The target is the ascorbate-specific PTS system EIIA component.

Target sequence: MTIKQLLQEANAVQVGIAARDWQQVIAMAARPLVEGGYIQASYPQAVIENTLTHGAYYVFEEGIAIPHARPETGVIRDCFSMVLLSEPVSFDGSDKADIVIMFGARDSNAHIEEGIRAIVTLLEDEETLVRLRQASSVAEVMEIL

Starting antibody Fv: VH: QVQLQESGPGLVKPSETLSLTCTVSGFSKRRLFSHWVRQAPGKGLEWLGVIDVWGISLYNTPFTSRLTISVDTSKNQFSLKLSSVTAADTAVYYCARQYFTSLKHWGQGTLVTVSS VL: EIVLTQSPDFQSVTPKEKVTITCRASQSIKSLLHWYQQKPDQSPKLLIKHASTLLSGIPSRFSGSGSGTDFTLTINSLEAEDAATYYCQQAYTLKTTFGQGTKLEIK

This is the structural model for those sequences.
Amino acid sequence: MTIKQLLQEANAVQVGIAARDWQQVIAMAARPLVEGGYIQASYPQAVIENTLTHGAYYVFEEGIAIPHARPETGVIRDCFSMVLLSEPVSFDGSDKADIVIMFGARDSNAHIEEGIRAIVTLLEDEETLVRLRQASSVAEVMEIL
Amino acid sequence: QVQLQESGPGLVKPSETLSLTCTVSGFSKRRLFSHWVRQAPGKGLEWLGVIDVWGISLYNTPFTSRLTISVDTSKNQFSLKLSSVTAADTAVYYCARQYFTSLKHWGQGTLVTVSS
Amino acid sequence: EIVLTQSPDFQSVTPKEKVTITCRASQSIKSLLHWYQQKPDQSPKLLIKHASTLLSGIPSRFSGSGSGTDFTLTINSLEAEDAATYYCQQAYTLKTTFGQGTKLEIK
């Protein structure tokens, strides 16, 4: 399953989102995943705690954030949720990000191979970032992916 | 402006364990993936393994039985232990930090010689 | 395992000439190929990421191209300071691999 397919399955792409802080971004990203049974309601809090414990290591100066936590903290099925913010948000003192992909992986292999690697591979392409920032609808995002 | 520095013994006897530490300093000193790479004299780069912030590691296949990579986030350090060394393990050992998919920041390297 | 084969292994070149180094992957790696420069007694330095993206501070005489299995590093108007060994790296898999290296010597 690709990132595109998993995003479609969970109906987990949100465009033009405004959030007051990074904790609200995590809650917004988690909502379709909790409602769809991909993650337990405890997972978003685990993502917040992971960020506070280890810092915002998943935030890149290109304006990308990849919030996640350990699989055992509440992942039921491998999943992704994308939030494109109308205004960039700092994650616990990090660089600001406006392209956010939360993921949940069921185990360490899925975490490394199918989660982190898949996302960084997708978002390292600068043309993809430009197109995502210009997208105004979920349909447009799905055409880019 | 992140900096990496390898430290550890430069001479190790055959059959013993090679042990190195990489200390990371600077503003953005934490990243998800930290790597060890080595280079035998006159040879190319050889990737050894990677570790994440949680201590989950992945090793190059020939090293899976001898290599342990560990992380100590409280000290901003990650470490390498290679057991049962031979002269073939003589190399310059580099630590490196991944940014996206590339190894953007490298230590200066430290030569480890395996000799009686 | 994804094998990267560089060509040539070694090249002696005159300053101001154009140099082309190739890297061939044993399977498609899309554009997930990075180039490193290693000068004598120094650690590797990232030059080009994602096949063609030049890092900040790298001279514009360096360029990269390719996708899939065939990749090229080009140095236009070679300078004496470019004497180094060049490595490609695939990042398509987490178990990353390096090419064997291409050593450039300048007369």

All structures and binding outcomes described here are computed predictions, and none has been measured in an experiment.

## Mutant 1: H:Y99->M

The edit H:Y99->M falls in CDR-H3 (H: and L: mark the binder's heavy and light chains, target residues have no prefix, and each chain is numbered sequentially). The tyrosine rests against F60 and E61, hydrogen bonding to the E61 backbone and to E62.

Predicted binding is weaker, so the starting design remains the baseline. Methionine only grazes F60 and E61, and new contacts elsewhere, with Y57, V120 and T121, do not compensate. Losing both the ring and its polar tip probably loosens the hold on this target loop.

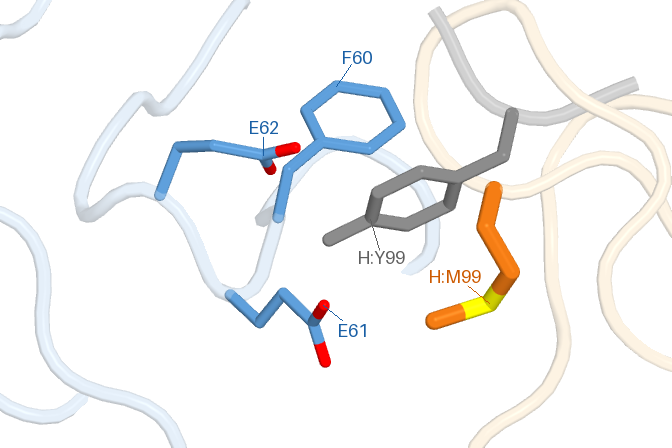
H:Y99->M beside F60, E61 and E62, with the old side chain gray, the new one orange and target residues blue. In every panel, a dashed line is a polar contact in that particular model; a bond that most other predictions lack is treated as absent in the text.

## Mutant 2: H:Y99->W

A larger aromatic side chain replaces the same tyrosine against F60, E61 and E62. The modelled interface deteriorates, and the edit is dropped.

Tryptophan touches F60 and E62 and still hydrogen bonds to E62, but the bond to the E61 backbone is gone, and H:T101 loses contact with V120. Aromatic character alone seems insufficient, perhaps because the wider ring fits the loop differently.

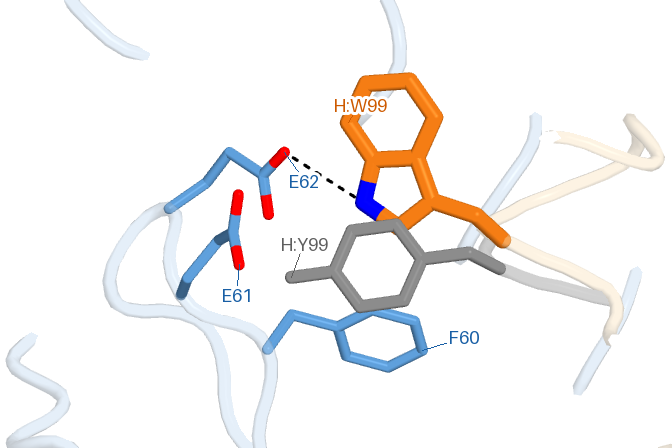
H:Y99->W with target residues F60, E61 and E62.

## Mutant 3: H:Y99->T and L:Y92->H

Threonine takes the place of H:Y99 along the F60 to E62 loop, while histidine replaces L:Y92 in CDR-L3, whose backbone hydrogen bonds to R117. The pair is computed to be unfavorable, and neither edit is kept.

H:T99 hardly reaches F60, and L:H92 only brushes T121. H:W54 also loses its bond to N50 and its contact with A69, although contacts with I112 and E124 appear elsewhere. Threonine is probably too short to span the loop, but the cost cannot be assigned to either edit alone.

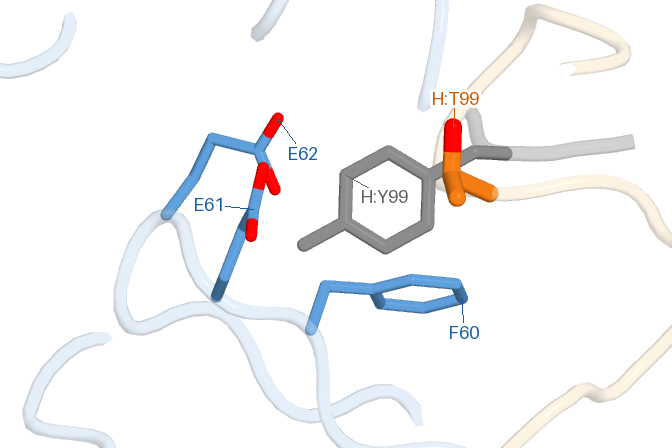
H:Y99->T next to the target's F60, E61 and E62.

## Mutant 4: H:L32->D

In CDR-H1, H:L32 lies against Y57 and I116. Changing it to aspartate is predicted to be harmful, so leucine stays.

Aspartate keeps only a faint contact with Y57, even as its neighbors H:R30 and H:R31 gain hydrogen bonds to the target backbone. A carboxylate is costly to strip of water, and this largely nonpolar patch likely offers little in return.

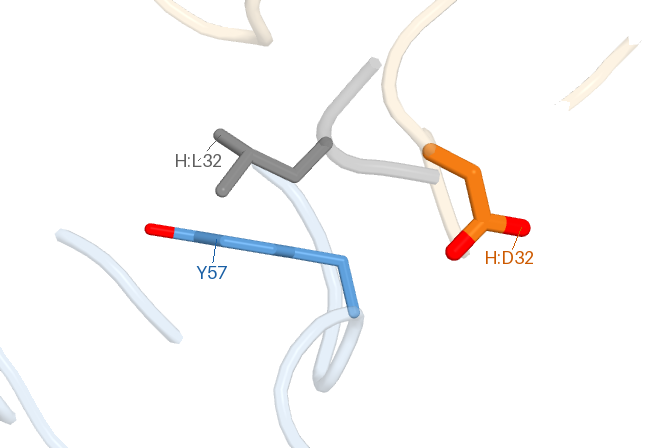
H:L32->D near the target's Y57, with the old binder superimposed on the new pose.

## Mutant 5: H:W54->L

The tryptophan in CDR-H2 hydrogen bonds to N50 and spreads across N50, H54, H68, A69 and R70 of the target. With leucine in its place, the modelled interface improves, and this mutant becomes the baseline.

Leucine touches N50, Y57, A69 and R70, and its backbone hydrogen bonds to R70. H:L32 now reaches Y58 and F60, and H:F33 meets I112. The smaller side chain may let the heavy-chain loops settle closer, which apparently outweighs losing the H:K104 salt bridge to E61 and the H:Y99 bond to that residue's backbone.

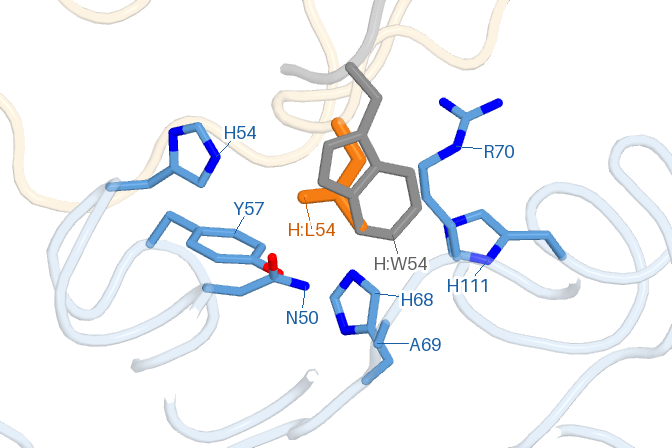
H:W54->L among target residues N50, H54, Y57, H68, A69 and R70.

## Mutant 6: L:K49->H

Histidine replaces a framework lysine that, in the current baseline, forms a salt bridge with E124. The result is weaker predicted binding, and lysine is retained.

Histidine makes only marginal contact with E124, while H:Y99 no longer rests against F60 and E62. Being shorter and mostly uncharged at neutral pH, histidine is probably a poor partner for this glutamate from here.

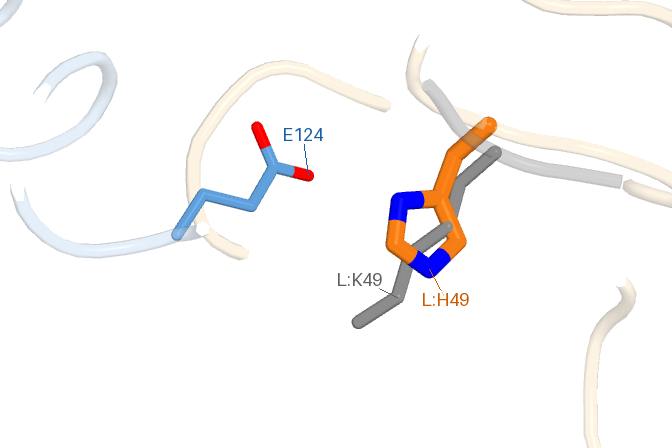
L:K49->H and the target's E124.

## Mutant 7: H:I56->N

H:I56, in CDR-H2, sits among R70, S108, H111 and I112. When it becomes asparagine, the modelled interface deteriorates sharply, and the baseline stands.

Only the I112 contact survives. Since the side chains are similar in size, the likely cause is chemistry and shape: a branched hydrocarbon fills the space between R70 and the helix bearing I112, whereas a flat amide needs hydrogen-bond partners.

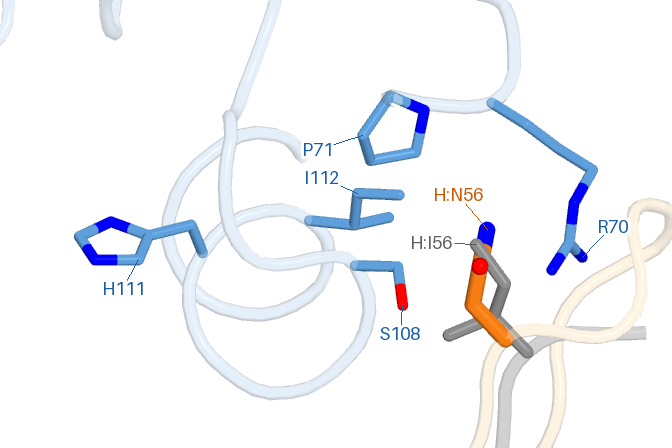
H:I56->N with R70, P71, S108, H111 and I112 of the target.

## Mutant 8: L:L94->I

This CDR-L3 leucine contacts I112, E113 and R117, and its backbone hydrogen bonds to E113. Swapping it for its isomer is predicted to be helpful, and the edit joins the baseline.

Isoleucine preserves the backbone bond and the contacts with I112 and E113, while H:L58 gains contact with N109 and I112. The edited residue acquires no new partner, so the benefit may be indirect, through a better fit of both chains around this helix.

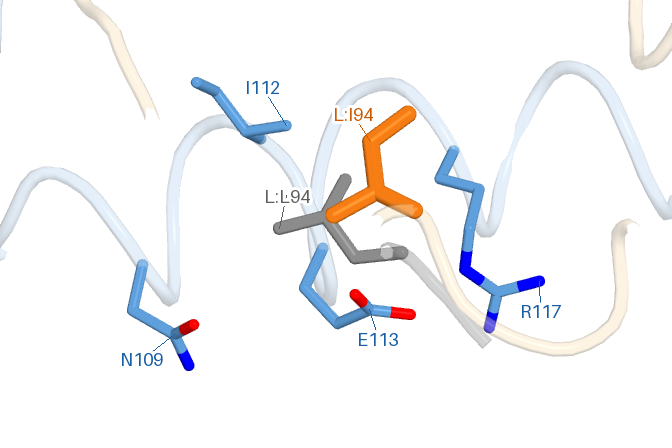
L:L94->I beside target residues N109, I112, E113 and R117.

## Mutant 9: H:R30->G and H:F33->L

Both edits lie in CDR-H1. In the baseline, H:R30 leans on F60 and E61 and forms a salt bridge with E61, while H:F33 touches I112 and I116. Predicted binding is stronger, and both edits are carried forward.

H:G30 makes a backbone-to-backbone hydrogen bond with V59, and H:L33 keeps the partners of the phenylalanine. In addition, H:R31 meets Y57, H:V50 meets I112 and H:L58 meets S108. Glycine's flexibility and leucine's smaller bulk may together help the loop seat itself, but neither edit is tested separately.

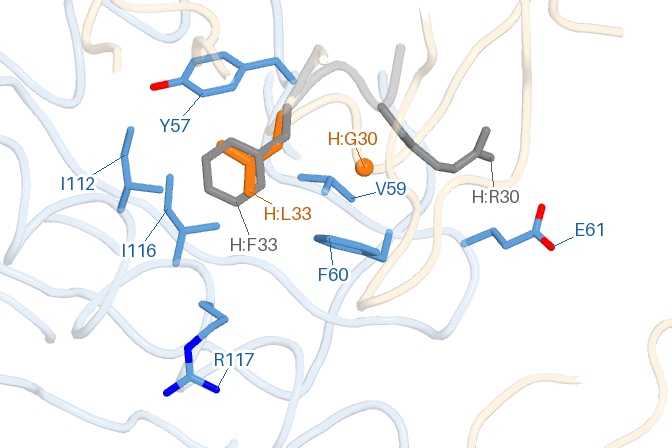
H:R30->G and H:F33->L with the target's Y57, V59, F60, E61, I112 and I116.

## Mutant 10: H:Y99->H

In this baseline, H:Y99 lies against F60 and E62, with hydrogen bonds to E62 and the E61 backbone. Histidine here is predicted to be harmless, but it brings no gain and is not adopted.

It makes only glancing contact with E62 and E124, so the contacts do not explain why it is tolerated when methionine and tryptophan are not. Those edits belong to the starting design, and the present interface may depend less on this position.

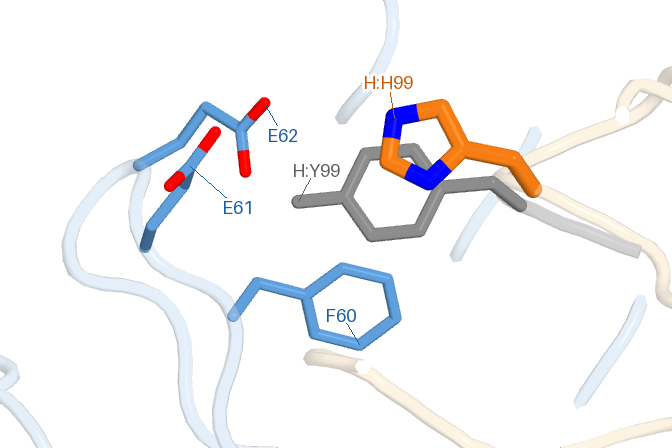
H:Y99->H alongside target residues F60, E61 and E62.

## Mutant 11: H:D52->L and H:S57->Y

Within CDR-H2, H:D52 hydrogen bonds to H111, and H:S57 lightly brushes S108 and I112. Replacing them with leucine and tyrosine is computed to be highly unfavorable, and both edits are discarded.

The binder shifts on the target. H:L52 contacts I112, E113 and I116, while H:Y57 finds no stable partner. H:V53 and H:L54 pick up contacts, but H:K29 loses its salt bridge to D95 and H:G30 its bond to V59. Either the missing polar anchor or the added bulk could drive the shift.

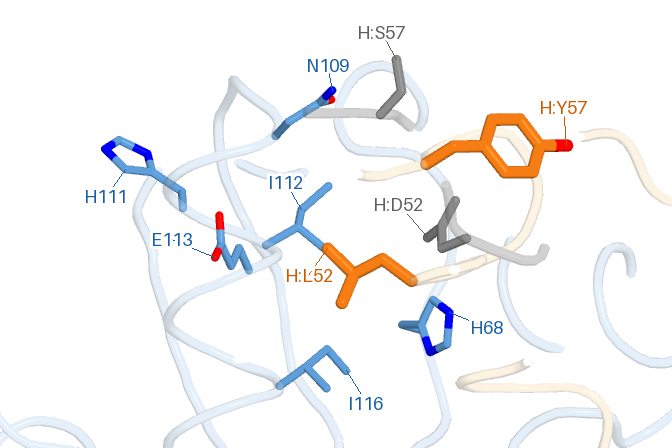
H:D52->L and H:S57->Y near the target's H68, N109, H111, I112, E113 and I116.

## Mutant 12: H:K29->P

Proline replaces a CDR-H1 lysine that touches E61 and forms a salt bridge with D95. Predicted binding is essentially unchanged, and the baseline keeps lysine.

Proline retains the E61 contact and gives up D95. That salt bridge therefore seems to add little, as is common when water competes for both charges.

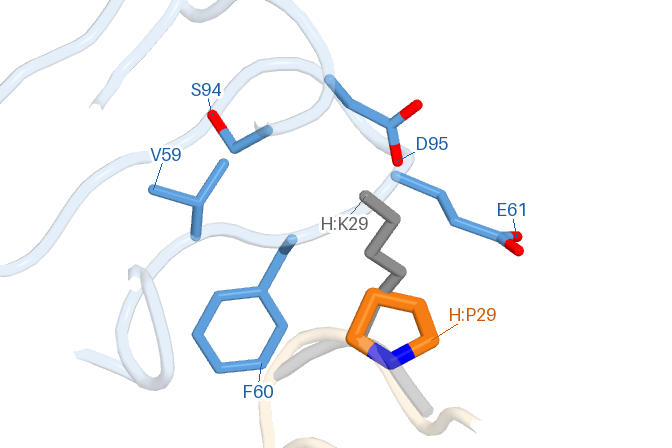
H:K29->P with target residues V59, F60, E61, S94 and D95.

## Mutant 13: H:V53->F

H:V53, in CDR-H2, rests against the target's H54 and Y57. Enlarging it to phenylalanine is computed to be neutral, so valine remains.

The ring touches the same residues. H:K29 gains contact with F60, but H:R31 loses its bond to the H54 backbone, H:L33 leaves I112 and H:L54 leaves N50. The extra bulk appears to be absorbed by local rearrangement without net benefit.

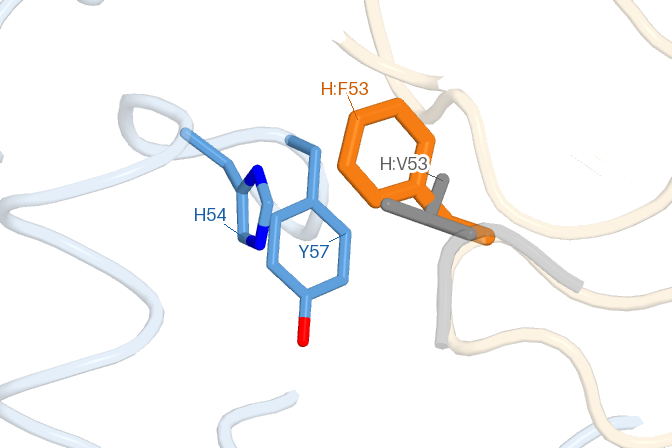
H:V53->F against the target's H54 and Y57.

## Mutant 14: H:V53->S

The same valine, in contact with H54 and Y57, becomes a small polar serine. The modelled interface neither improves nor deteriorates appreciably, and the baseline is unchanged.

Serine touches only Y57, while H:L54 gains contact with H68. With both a larger and a smaller residue tolerated, this position probably places few demands on its side chain.

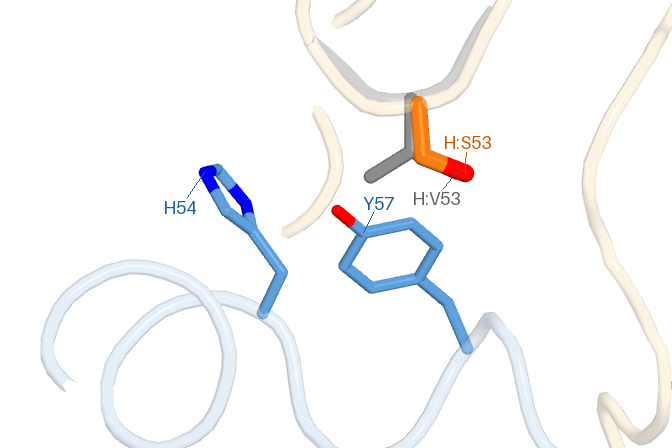
H:V53->S beside H54 and Y57 of the target.

## The best design and what the target favors

The best design overall is mutant 9, which carries H:R30->G, H:F33->L, H:W54->L and L:L94->I. Its predicted binding is far stronger than that of the start, and its interface is modelled with confidence.

Final sequence: VH: QVQLQESGPGLVKPSETLSLTCTVSGFSKGRLLSHWVRQAPGKGLEWLGVIDVLGISLYNTPFTSRLTISVDTSKNQFSLKLSSVTAADTAVYYCARQYFTSLKHWGQGTLVTVSS VL: EIVLTQSPDFQSVTPKEKVTITCRASQSIKSLLHWYQQKPDQSPKLLIKHASTLLSGIPSRFSGSGSGTDFTLTINSLEAEDAATYYCQQAYTIKTTFGQGTKLEIK

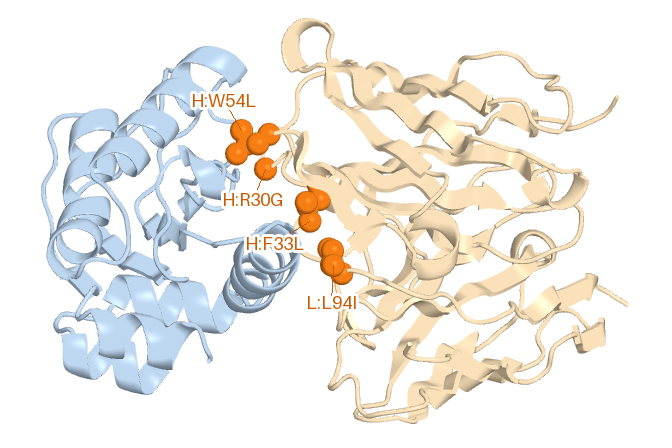
The whole final complex, with the target pale blue, the binder pale orange and side chains that differ from the start as orange spheres.

The predictions favor medium-sized aliphatic side chains over the target surface formed by Y57, F60, R70, I112 and I116. The clearest cases are isoleucine at H:56 and leucine at H:32, where the polar or charged replacement tried is predicted to be harmful. Leucine is preferred to tryptophan at H:54, and isoleucine to leucine at L:94. Glycine at H:30 and leucine at H:33 are favored as a pair, with the CDR-H1 backbone bonding to V59.

Around this core, the models favor lysine at L:49 opposite E124. Tyrosine is the safest choice at H:99 for the F60 to E62 loop, although histidine is tolerated in the final background. H:F100 and H:T101 cover the helix around V120 and E124, but no edit tests them. H:29 and H:53 appear to offer room for variation.

The predictions argue against placing polar side chains on the nonpolar patches at H:32 and H:56, and against removing the charge at L:49. They also strongly disfavor trading H:D52, which bonds to H111, and the small H:S57 together for more hydrophobic, bulkier residues.